# Nanobody recognition of a CRM domain-containing protein

The target was a CRM domain-containing protein from an endosymbiont of Galathealinum brachiosum.

Target sequence: MPLSKPQMKHLVSLTHNLKAVIMIGQNGLTENILKELEIALDFHELVKIKIASGDKGTLNQIIEQLIHKTSAEKVKAIGKTLTLFRRNTQKPKIDLPKR

Starting nanobody, numbered sequentially along the chain: QVQLVESGGGLVQAGGTLKLSCAASGSSGEILLMAWYRQAPGKQRELVASIYYGGRKDYADSVKGRFTISKDNAENTLYLRMNSLKPEDTAVYYCKAVIYRSDRFEYYWGQGTQVTVSS

Backbone model:
């Protein structure tokens, strides 16, 4: 279910104090990194990722792959930092405003 | 420190059933994932099944329909029910837990339990 404008605004406001829990280095997106991201999204719902890509094209490809593989919503992408959100309907953690 | 103790391994005939258990004990933390891995002689350790914090379960294709992962949250015990066992399921089975503590992931492994499936 897509996020409403109030819900997205709320999530963006939360990104300011997030620490990155996933780091993607020169080896790019690996199966181990994807597994860790799945674990983090399932538990935290809102996850900050740092991507140490060498160029903008590679950065954008990694971001596209992450969103596609996880079905997460892009909340914020600034520089080499990406924040994703995916709701855990069984054990929600983040309170979202009404739609 | 989290300790993982596996049990339930053994020798079984092809077509048989085993139930593995993994008891988790130690200091508190949120368990983000528990999983079963296995390693046959001369092969790399491979994921068999996992259960996430939110209850999602994943299985390797080779065990789908035959193995069932479950967790008893009250006893902090992970299970693997293995039905229709085949000789190729022979391996040491390891329990893994991923814990979130102090703003980082911590990874814990059990010592393993041997499963041998004879024809």
């Amino acid at each position: 279910m897509p996020l409403s404008k109030p819900q997205m605004k709320h999530l963006v406001s939360l990104t300011h104090n997030l620490k990155a829990v996933i780091m993607i280095g020169q080896n790019g997106l690996t199966e181990n990194i994807l597994k860790e991201l799945e674990i983090a999204l399932d538990f935290h719902e809102l996850v900050k990722i740092k991507i140490a890509s060498g160029d903008k094209g590679t950065l954008n490809q990694i971001i596209e792959q992450l969103i596609h593989k996880t079905s997460a919503e892009k909340v914020k992408a600034i520089g080499k930092t990406l924040t994703l959100f995916r709701r855990n309907t069984q054990k929600p953690k983040i309170d979202l405003p009404k739609r | 420190q989290v300790q993982l103790v596996e049990s339930g391994g053994g020798l079984v005939q092809a077509g048989g059933t085993l139930k593995l258990s993994c008891a988790a004990s130690g200091s508190s933390g949120e368990i983000l994932l528990m999983a079963w891995y296995r390693q046959a002689p001369g092969k790399q350790r491979e994921l068999v099944a996992s259960i996430y914090y939110g209850g999602r379960k994943d299985y390797a294709d080779s065990v789908k329909g035959r193995f069932t992962i479950s967790k008893d949250n009250a006893e902090n015990t992970l299970y693997l029910r293995m039905n229709s066992l085949k000789p190729e399921d022979t391996a040491v089975y390891y329990c893994k837990a991923v814990i979130y503590r102090s703003d980082r992931f911590e990874y814990y492994w059990g010592q393993g339990t041997q499963v041998t499936v004879s024809s």

All structures and effects on binding described here were predicted by computation, not measured in a laboratory.

## 1. Position 32

With the mutation of leucine 32 to methionine in CDR1, the binder was predicted to bind more tightly, and this candidate became the baseline. Leucine had rested against the target's helical Ile39 and Phe43. The longer, flexible methionine also reached Ala40, probably covering this nonpolar patch better. Elsewhere, binder Tyr100 exchanged target Phe43 for Val21 and binder Phe105 gained target Ile22, while binder Ser50 and Tyr52 lost their hydrogen bonds to target Lys35.

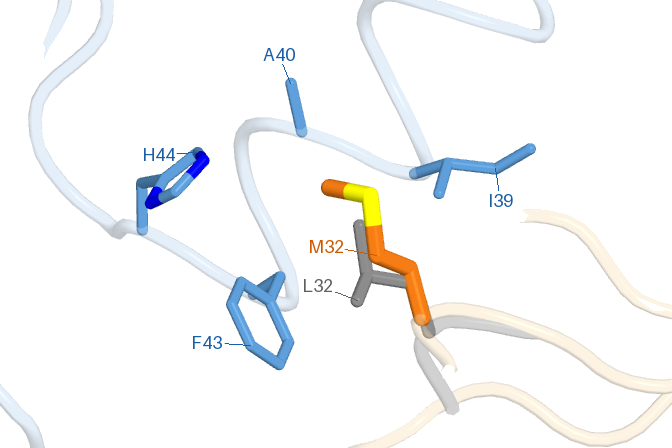
Leucine 32 (gray, old) to methionine (orange, new), with target Ile39, Ala40, Phe43 and His44 in blue. Throughout, dashed lines are the polar contacts of just the one model drawn; the text counts only contacts that most of the models share.

## 2. Position 52

Under the mutation of tyrosine 52 to histidine in CDR2, predicted affinity fell sharply. Histidine kept tyrosine's packing against target Glu38, Ile39 and Asp42 and added a hydrogen bond to Asp42. However, the backbone of binder Tyr53 and Gly54 let go of Asp42, and Tyr53 lost its bond to target Lys91. The new contacts apparently could not replace these backbone bonds.

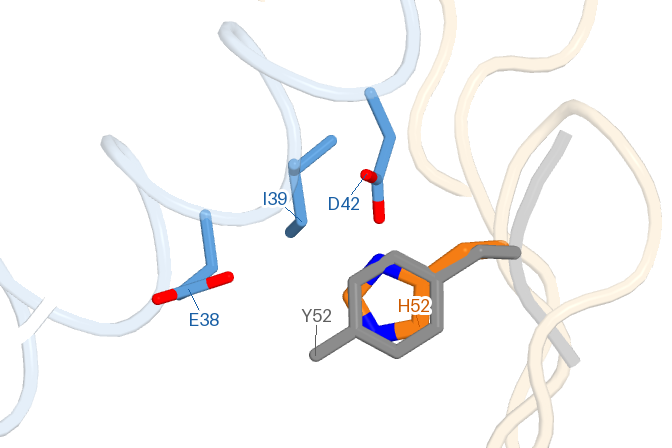
Tyrosine 52 to histidine, with target Glu38, Ile39 and Asp42.

## 3. Position 53

According to the structural model, mutating tyrosine 53 to threonine greatly decreased binding, leaving no reliable complex. This CDR2 tyrosine had lain against target Phe43 and Lys91 while its backbone hydrogen-bonded to Asp42 and Lys91. Threonine branches close to the backbone and may have disturbed that geometry.

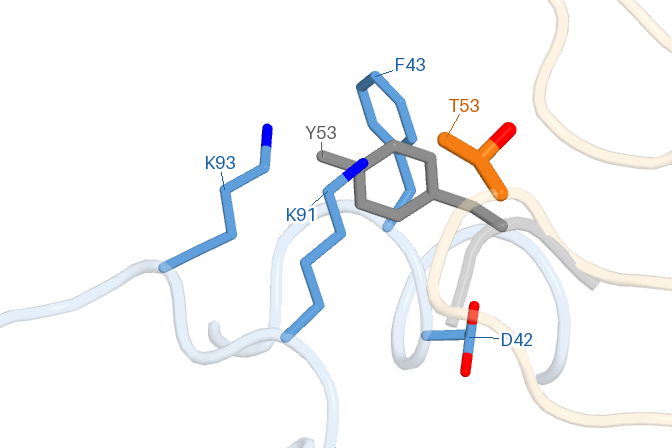
Tyrosine 53 to threonine, with target Asp42, Phe43, Lys91 and Lys93.

## 4. Position 32

As a result of mutating methionine 32 to phenylalanine, much of the predicted affinity was lost, and the binder could not be placed with confidence. A rigid ring was probably too bulky for the space beside target Ile39, Ala40 and Phe43, which had accepted both leucine and methionine.

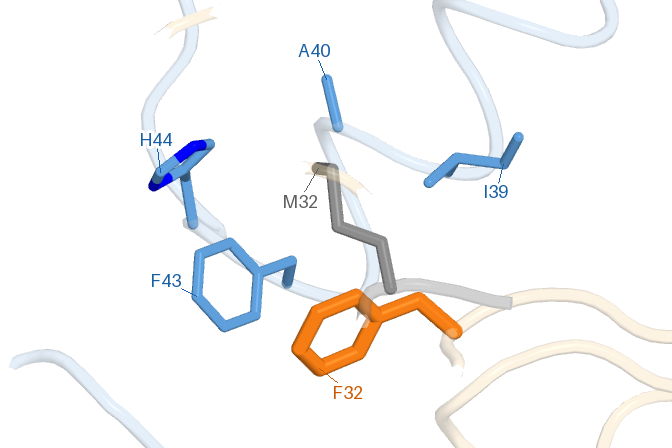
Methionine 32 to phenylalanine, with target Ile39, Ala40, Phe43 and His44.

## 5. Position 52

Our model estimated that mutating tyrosine 52 to glycine severely diminished binding, and no dependable arrangement emerged. Glycine removed the ring that had covered target Glu38, Ile39 and Asp42, and may also have loosened CDR2.

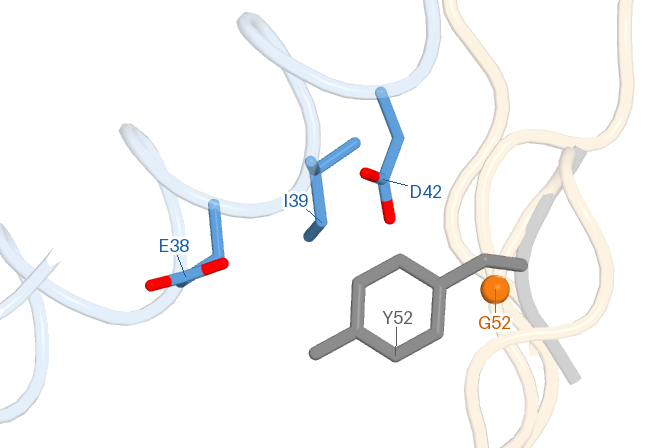
Tyrosine 52 to glycine, with target Glu38, Ile39 and Asp42.

## 6. Position 33

With leucine 33 mutated to tyrosine in CDR1, the binder appeared in the model to bind more tightly. Leucine had touched only target Ile39. Tyrosine kept that contact, lay along target Lys35 and hydrogen-bonded to it, plausibly because a ring with a hydroxyl suits both the hydrocarbon stem and the charged tip of lysine. Binder Tyr100 also gained target Phe43 and His44, and binder Phe105 gained target Ala40. This candidate, carrying Met32 and Tyr33, became the baseline.

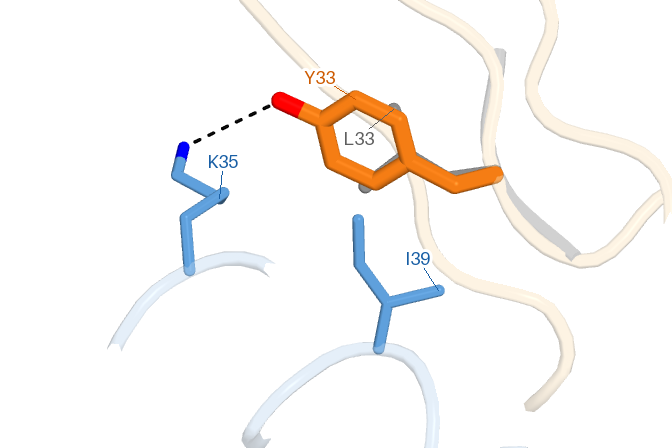
Leucine 33 to tyrosine, with target Lys35 and Ile39.

## 7. Positions 33 and 100

Under the mutations of tyrosine 33 to arginine and tyrosine 100 to tryptophan, computed affinity dropped steeply. Arginine retained target Ile39 but lost Lys35, whose positive charge may have repelled it. In CDR3, tryptophan met the same target residues as tyrosine: Val21, Phe43 and His44. The contacts pointed toward position 33, but neither mutation was tested alone.

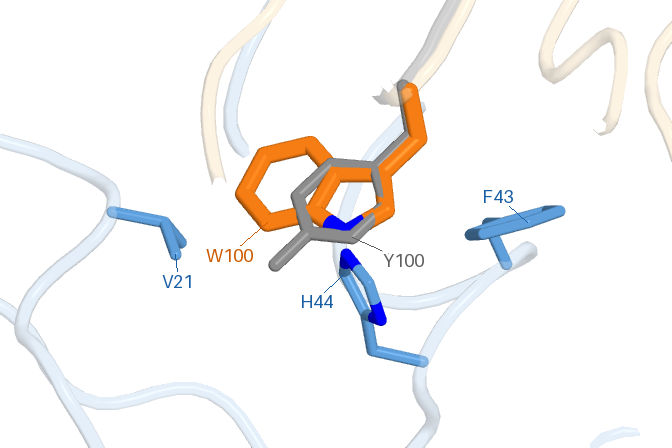
Tyrosine 100 to tryptophan, with target Val21, Phe43 and His44.

## 8. Positions 53 and 107

According to the model, mutating tyrosine 53 to histidine and tyrosine 107 to isoleucine strongly decreased binding. Histidine preserved the backbone bonds and most of the packing but no longer reached target Lys93. Isoleucine, in CDR3, could not reproduce tyrosine's hydrogen bond to target Glu36, and binder Phe105 also left Glu36. Uncovering that glutamate may have mattered, although the mutations could not be separated.

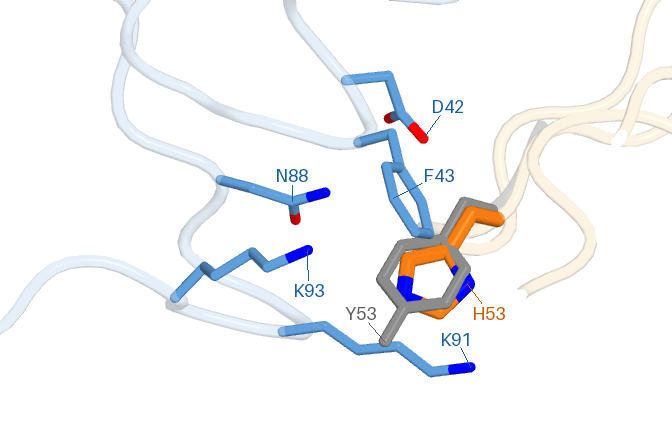
Tyrosine 53 to histidine, with target Asp42, Phe43, Asn88, Lys91 and Lys93.

## 9. Positions 56 and 100

As a result of mutating arginine 56 to leucine and tyrosine 100 to phenylalanine, predicted affinity was largely lost, with no credible complex. Leucine could not make the CDR2 arginine's salt bridge with target Glu38, though it removed a like charge near target Arg86. Phenylalanine lacked the hydroxyl of the ring that had met target Val21, Phe43 and His44. Either change could have been responsible.

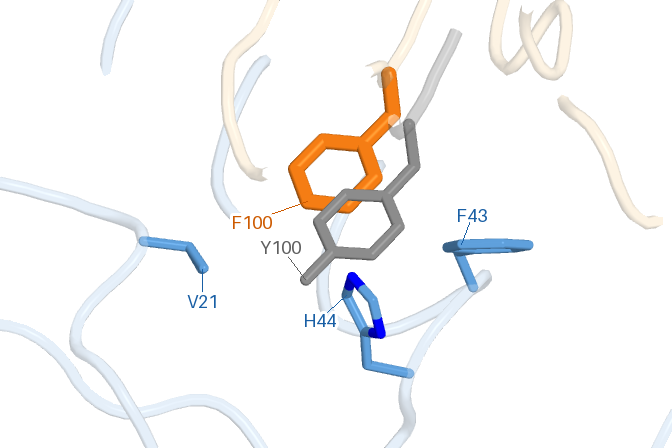
Tyrosine 100 to phenylalanine, with target Val21, Phe43 and His44.

## 10. Position 54

Our model estimated that mutating glycine 54 to tyrosine in CDR2 diminished binding. The new side chain reached target Phe43, Lys91 and Lys93, hydrogen-bonding to the last. Yet the backbone bonds from binder positions 53 and 54 to target Asp42 disappeared, as did the Tyr53 bond to target Lys91 and a salt bridge from binder Glu30 to target Lys93. The added bulk seemed to displace the loop.

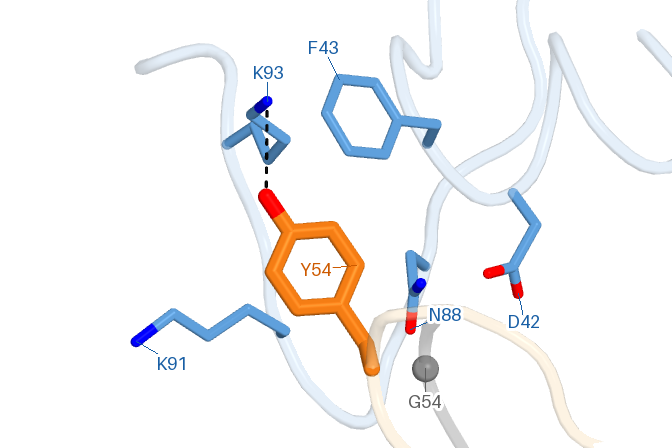
Glycine 54 to tyrosine, with target Asp42, Phe43, Asn88, Lys91 and Lys93.

## 11. Positions 50 and 52

With serine 50 mutated to threonine and tyrosine 52 to phenylalanine, the binder was predicted to bind far less tightly, and its placement became uncertain. Serine had only grazed target Lys35, and tyrosine had packed against target Glu38, Ile39 and Asp42. The earlier contacts did not explain so large an effect from an added methyl and a missing hydroxyl.

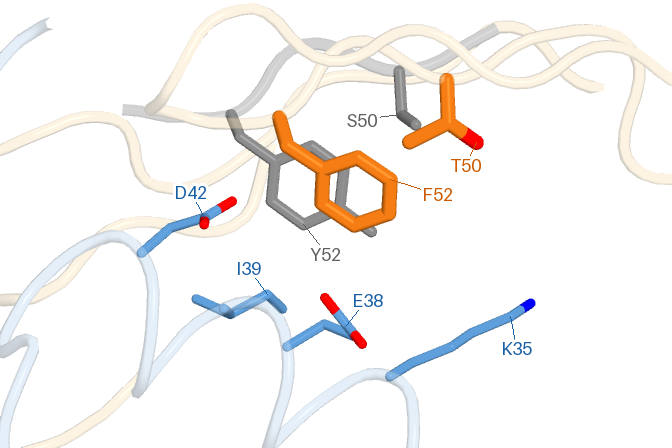
Tyrosine 52 to phenylalanine and serine 50 to threonine, with target Lys35, Glu38, Ile39 and Asp42.

## 12. Position 52

Under the mutation of tyrosine 52 to leucine, modelled affinity went down. Leucine held target Ile39 and Asp42 but missed Glu38, and binder Val98 lost target Ile39. The penalty was milder than for histidine or glycine against the previous baseline, suggesting that nonpolar bulk partly replaced tyrosine.

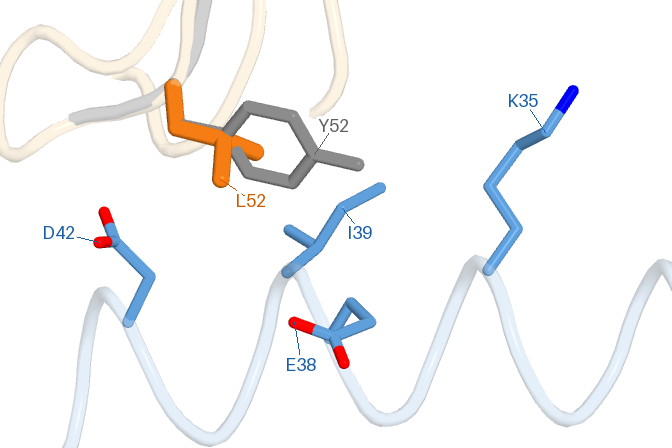
Tyrosine 52 to leucine, with target Lys35, Glu38, Ile39 and Asp42.

## 13. Positions 53 and 56

According to the model, mutating tyrosine 53 to arginine and arginine 56 to glutamine drastically decreased binding, yielding no trustworthy complex. The first put a positive charge where the ring had met target Lys91 and Lys93, and the second removed the charge paired with target Glu38. Both were plausible causes.

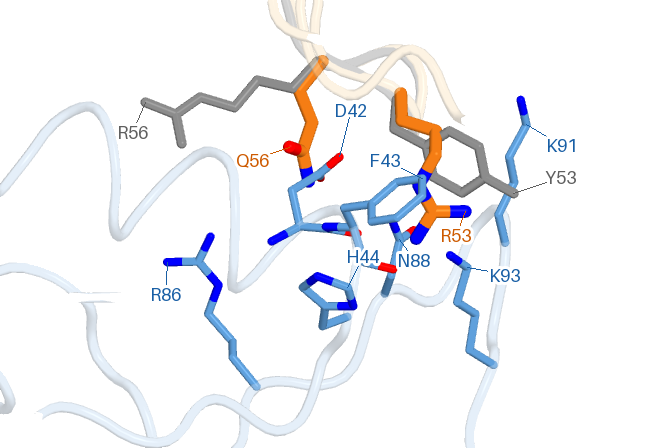
Tyrosine 53 to arginine and arginine 56 to glutamine, laid onto the baseline's pose, with target Asp42, Phe43, Arg86, Lys91 and Lys93.

## 14. Position 54

As a result of mutating glycine 54 to leucine, a large share of predicted affinity was lost. Leucine packed against target Asp42, Asn88 and Gln90, and its backbone bonded to Gln90 instead of Asp42. Binder Glu30 lost target Phe43 and Lys93, binder Tyr33 lost its bond to target Lys35, and binder Lys96 approached that same lysine. Accommodating leucine apparently shifted the whole interface.

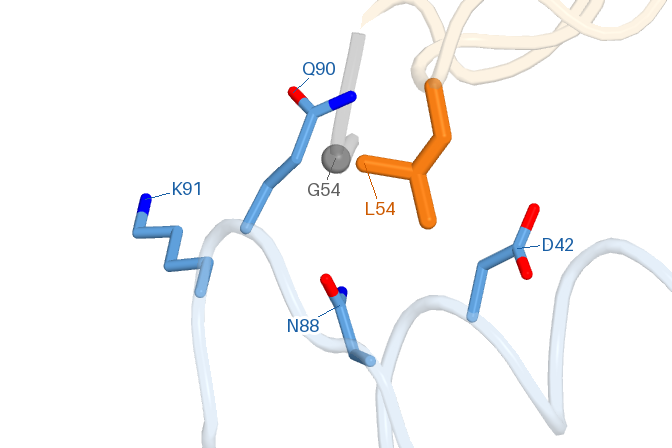
Glycine 54 to leucine, with target Asp42, Asn88, Gln90 and Lys91.

## 15. Position 103

Our model estimated that mutating aspartate 103 to asparagine in CDR3 left binding about the same. The salt bridge with Lys19, in a target loop, gave way to a faint contact. That charge pair probably contributed little, as is common where water competes for both partners. The baseline kept aspartate.

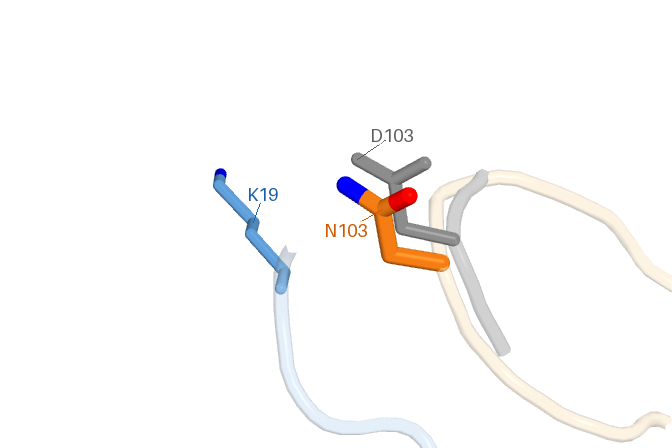
Aspartate 103 to asparagine, with target Lys19.

## 16. Positions 53 and 105

With tyrosine 53 mutated to alanine and phenylalanine 105 to methionine, the binder was predicted to bind about as tightly, and the baseline stood. Alanine lost target Lys91 and Lys93 but kept Phe43 and the backbone bond to Asp42. In CDR3, methionine exchanged target Ile22 and Ala40 for Val21 and Ile39 while retaining Glu36. Either the ring at 53 was dispensable or methionine offset its loss, so threonine's earlier penalty may have reflected shape more than size.

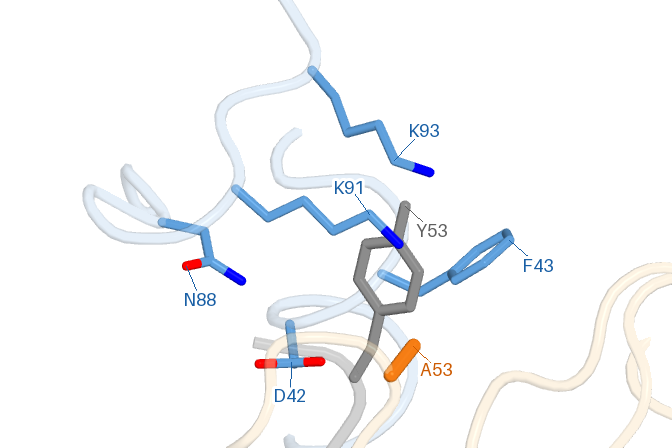
Tyrosine 53 to alanine, with target Asp42, Phe43, Asn88, Lys91 and Lys93.

## 17. Positions 54 and 100

Under the mutations of glycine 54 to valine and tyrosine 100 to lysine, predicted affinity plunged, and no convincing complex formed. Branched valine may have crowded the backbone bond to target Asp42, while lysine brought charge to the largely nonpolar surface of target Val21, Phe43 and His44. Their separate effects remained unknown.

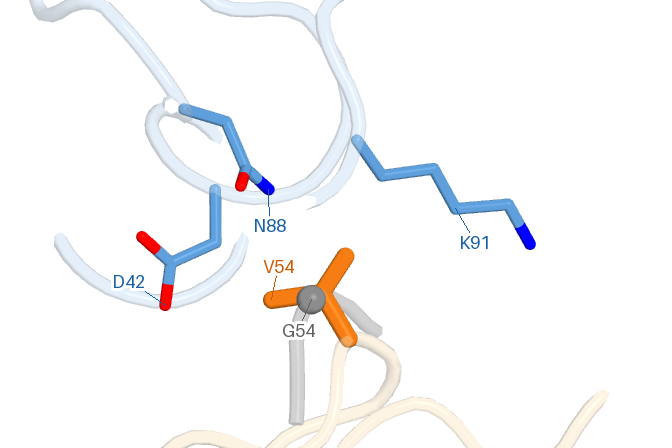
Glycine 54 to valine, with target Asp42, Asn88 and Lys91.

## 18. Positions 54 and 105

According to the model, mutating glycine 54 to serine and phenylalanine 105 to methionine increased binding, and both entered the baseline. Serine kept the backbone bond to target Asp42 and added another through its small hydroxyl group. Methionine left target Ile22 and Ala40 and packed against Glu36 and Ile39. Binder Met32 picked up target Ala40, and binder Tyr107 settled against target Glu36. Neither mutation was tested alone, so the gain belonged to the pair.

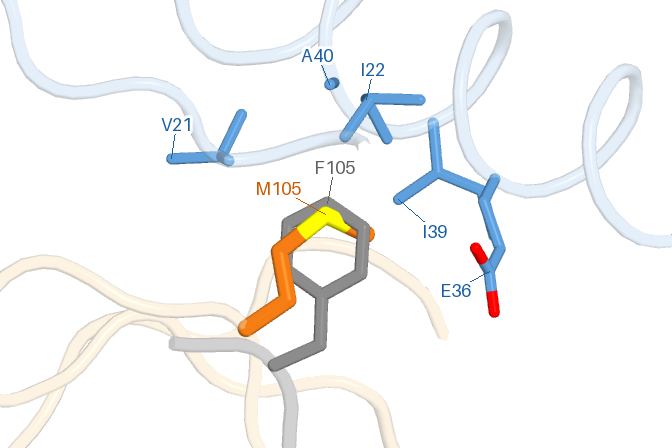
Phenylalanine 105 to methionine, with target Val21, Ile22, Glu36, Ile39 and Ala40.

## What the predictions favored

The best design carried Met32, Tyr33, Ser54 and Met105. It was predicted to bind far better than the starting nanobody, through a confidently modelled interface.

Final sequence: QVQLVESGGGLVQAGGTLKLSCAASGSSGEIMYMAWYRQAPGKQRELVASIYYSGRKDYADSVKGRFTISKDNAENTLYLRMNSLKPEDTAVYYCKAVIYRSDRMEYYWGQGTQVTVSS

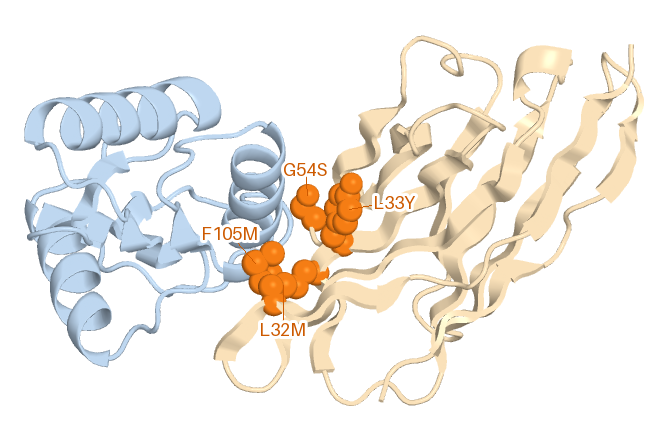
The final complex, with the target pale blue, the binder pale orange and the side chains that differ from the start as orange spheres.

The predictions favored close coverage of the target's helical surface from Lys35 to His44. Its nonpolar center, Ile39, Ala40 and Phe43, suited a flexible methionine at binder position 32, with Val98, Tyr100 and Met105 packing alongside. Tyrosine was preferred at binder position 33, where it bonded to target Lys35, and at 52, where no replacement matched it.

Target Asp42 appeared to anchor the CDR2 backbone at positions 53 and 54, favoring a small residue at 54, such as glycine or serine. Position 53 accepted tyrosine or, alongside Met105, alanine. Binder Arg56 and Tyr107 paired with target Glu38 and Glu36 and, like Tyr100, seemed worth keeping, although they were changed only in double mutants. The salt bridge to target Lys19 appeared optional.

The predictions disfavored a rigid ring at binder position 32, threonine at 53, bulk at 54 and, less certainly, positive charges facing the target's lysines. Above all, they argued against new side-chain contacts made at the expense of the backbone bonds to target Asp42.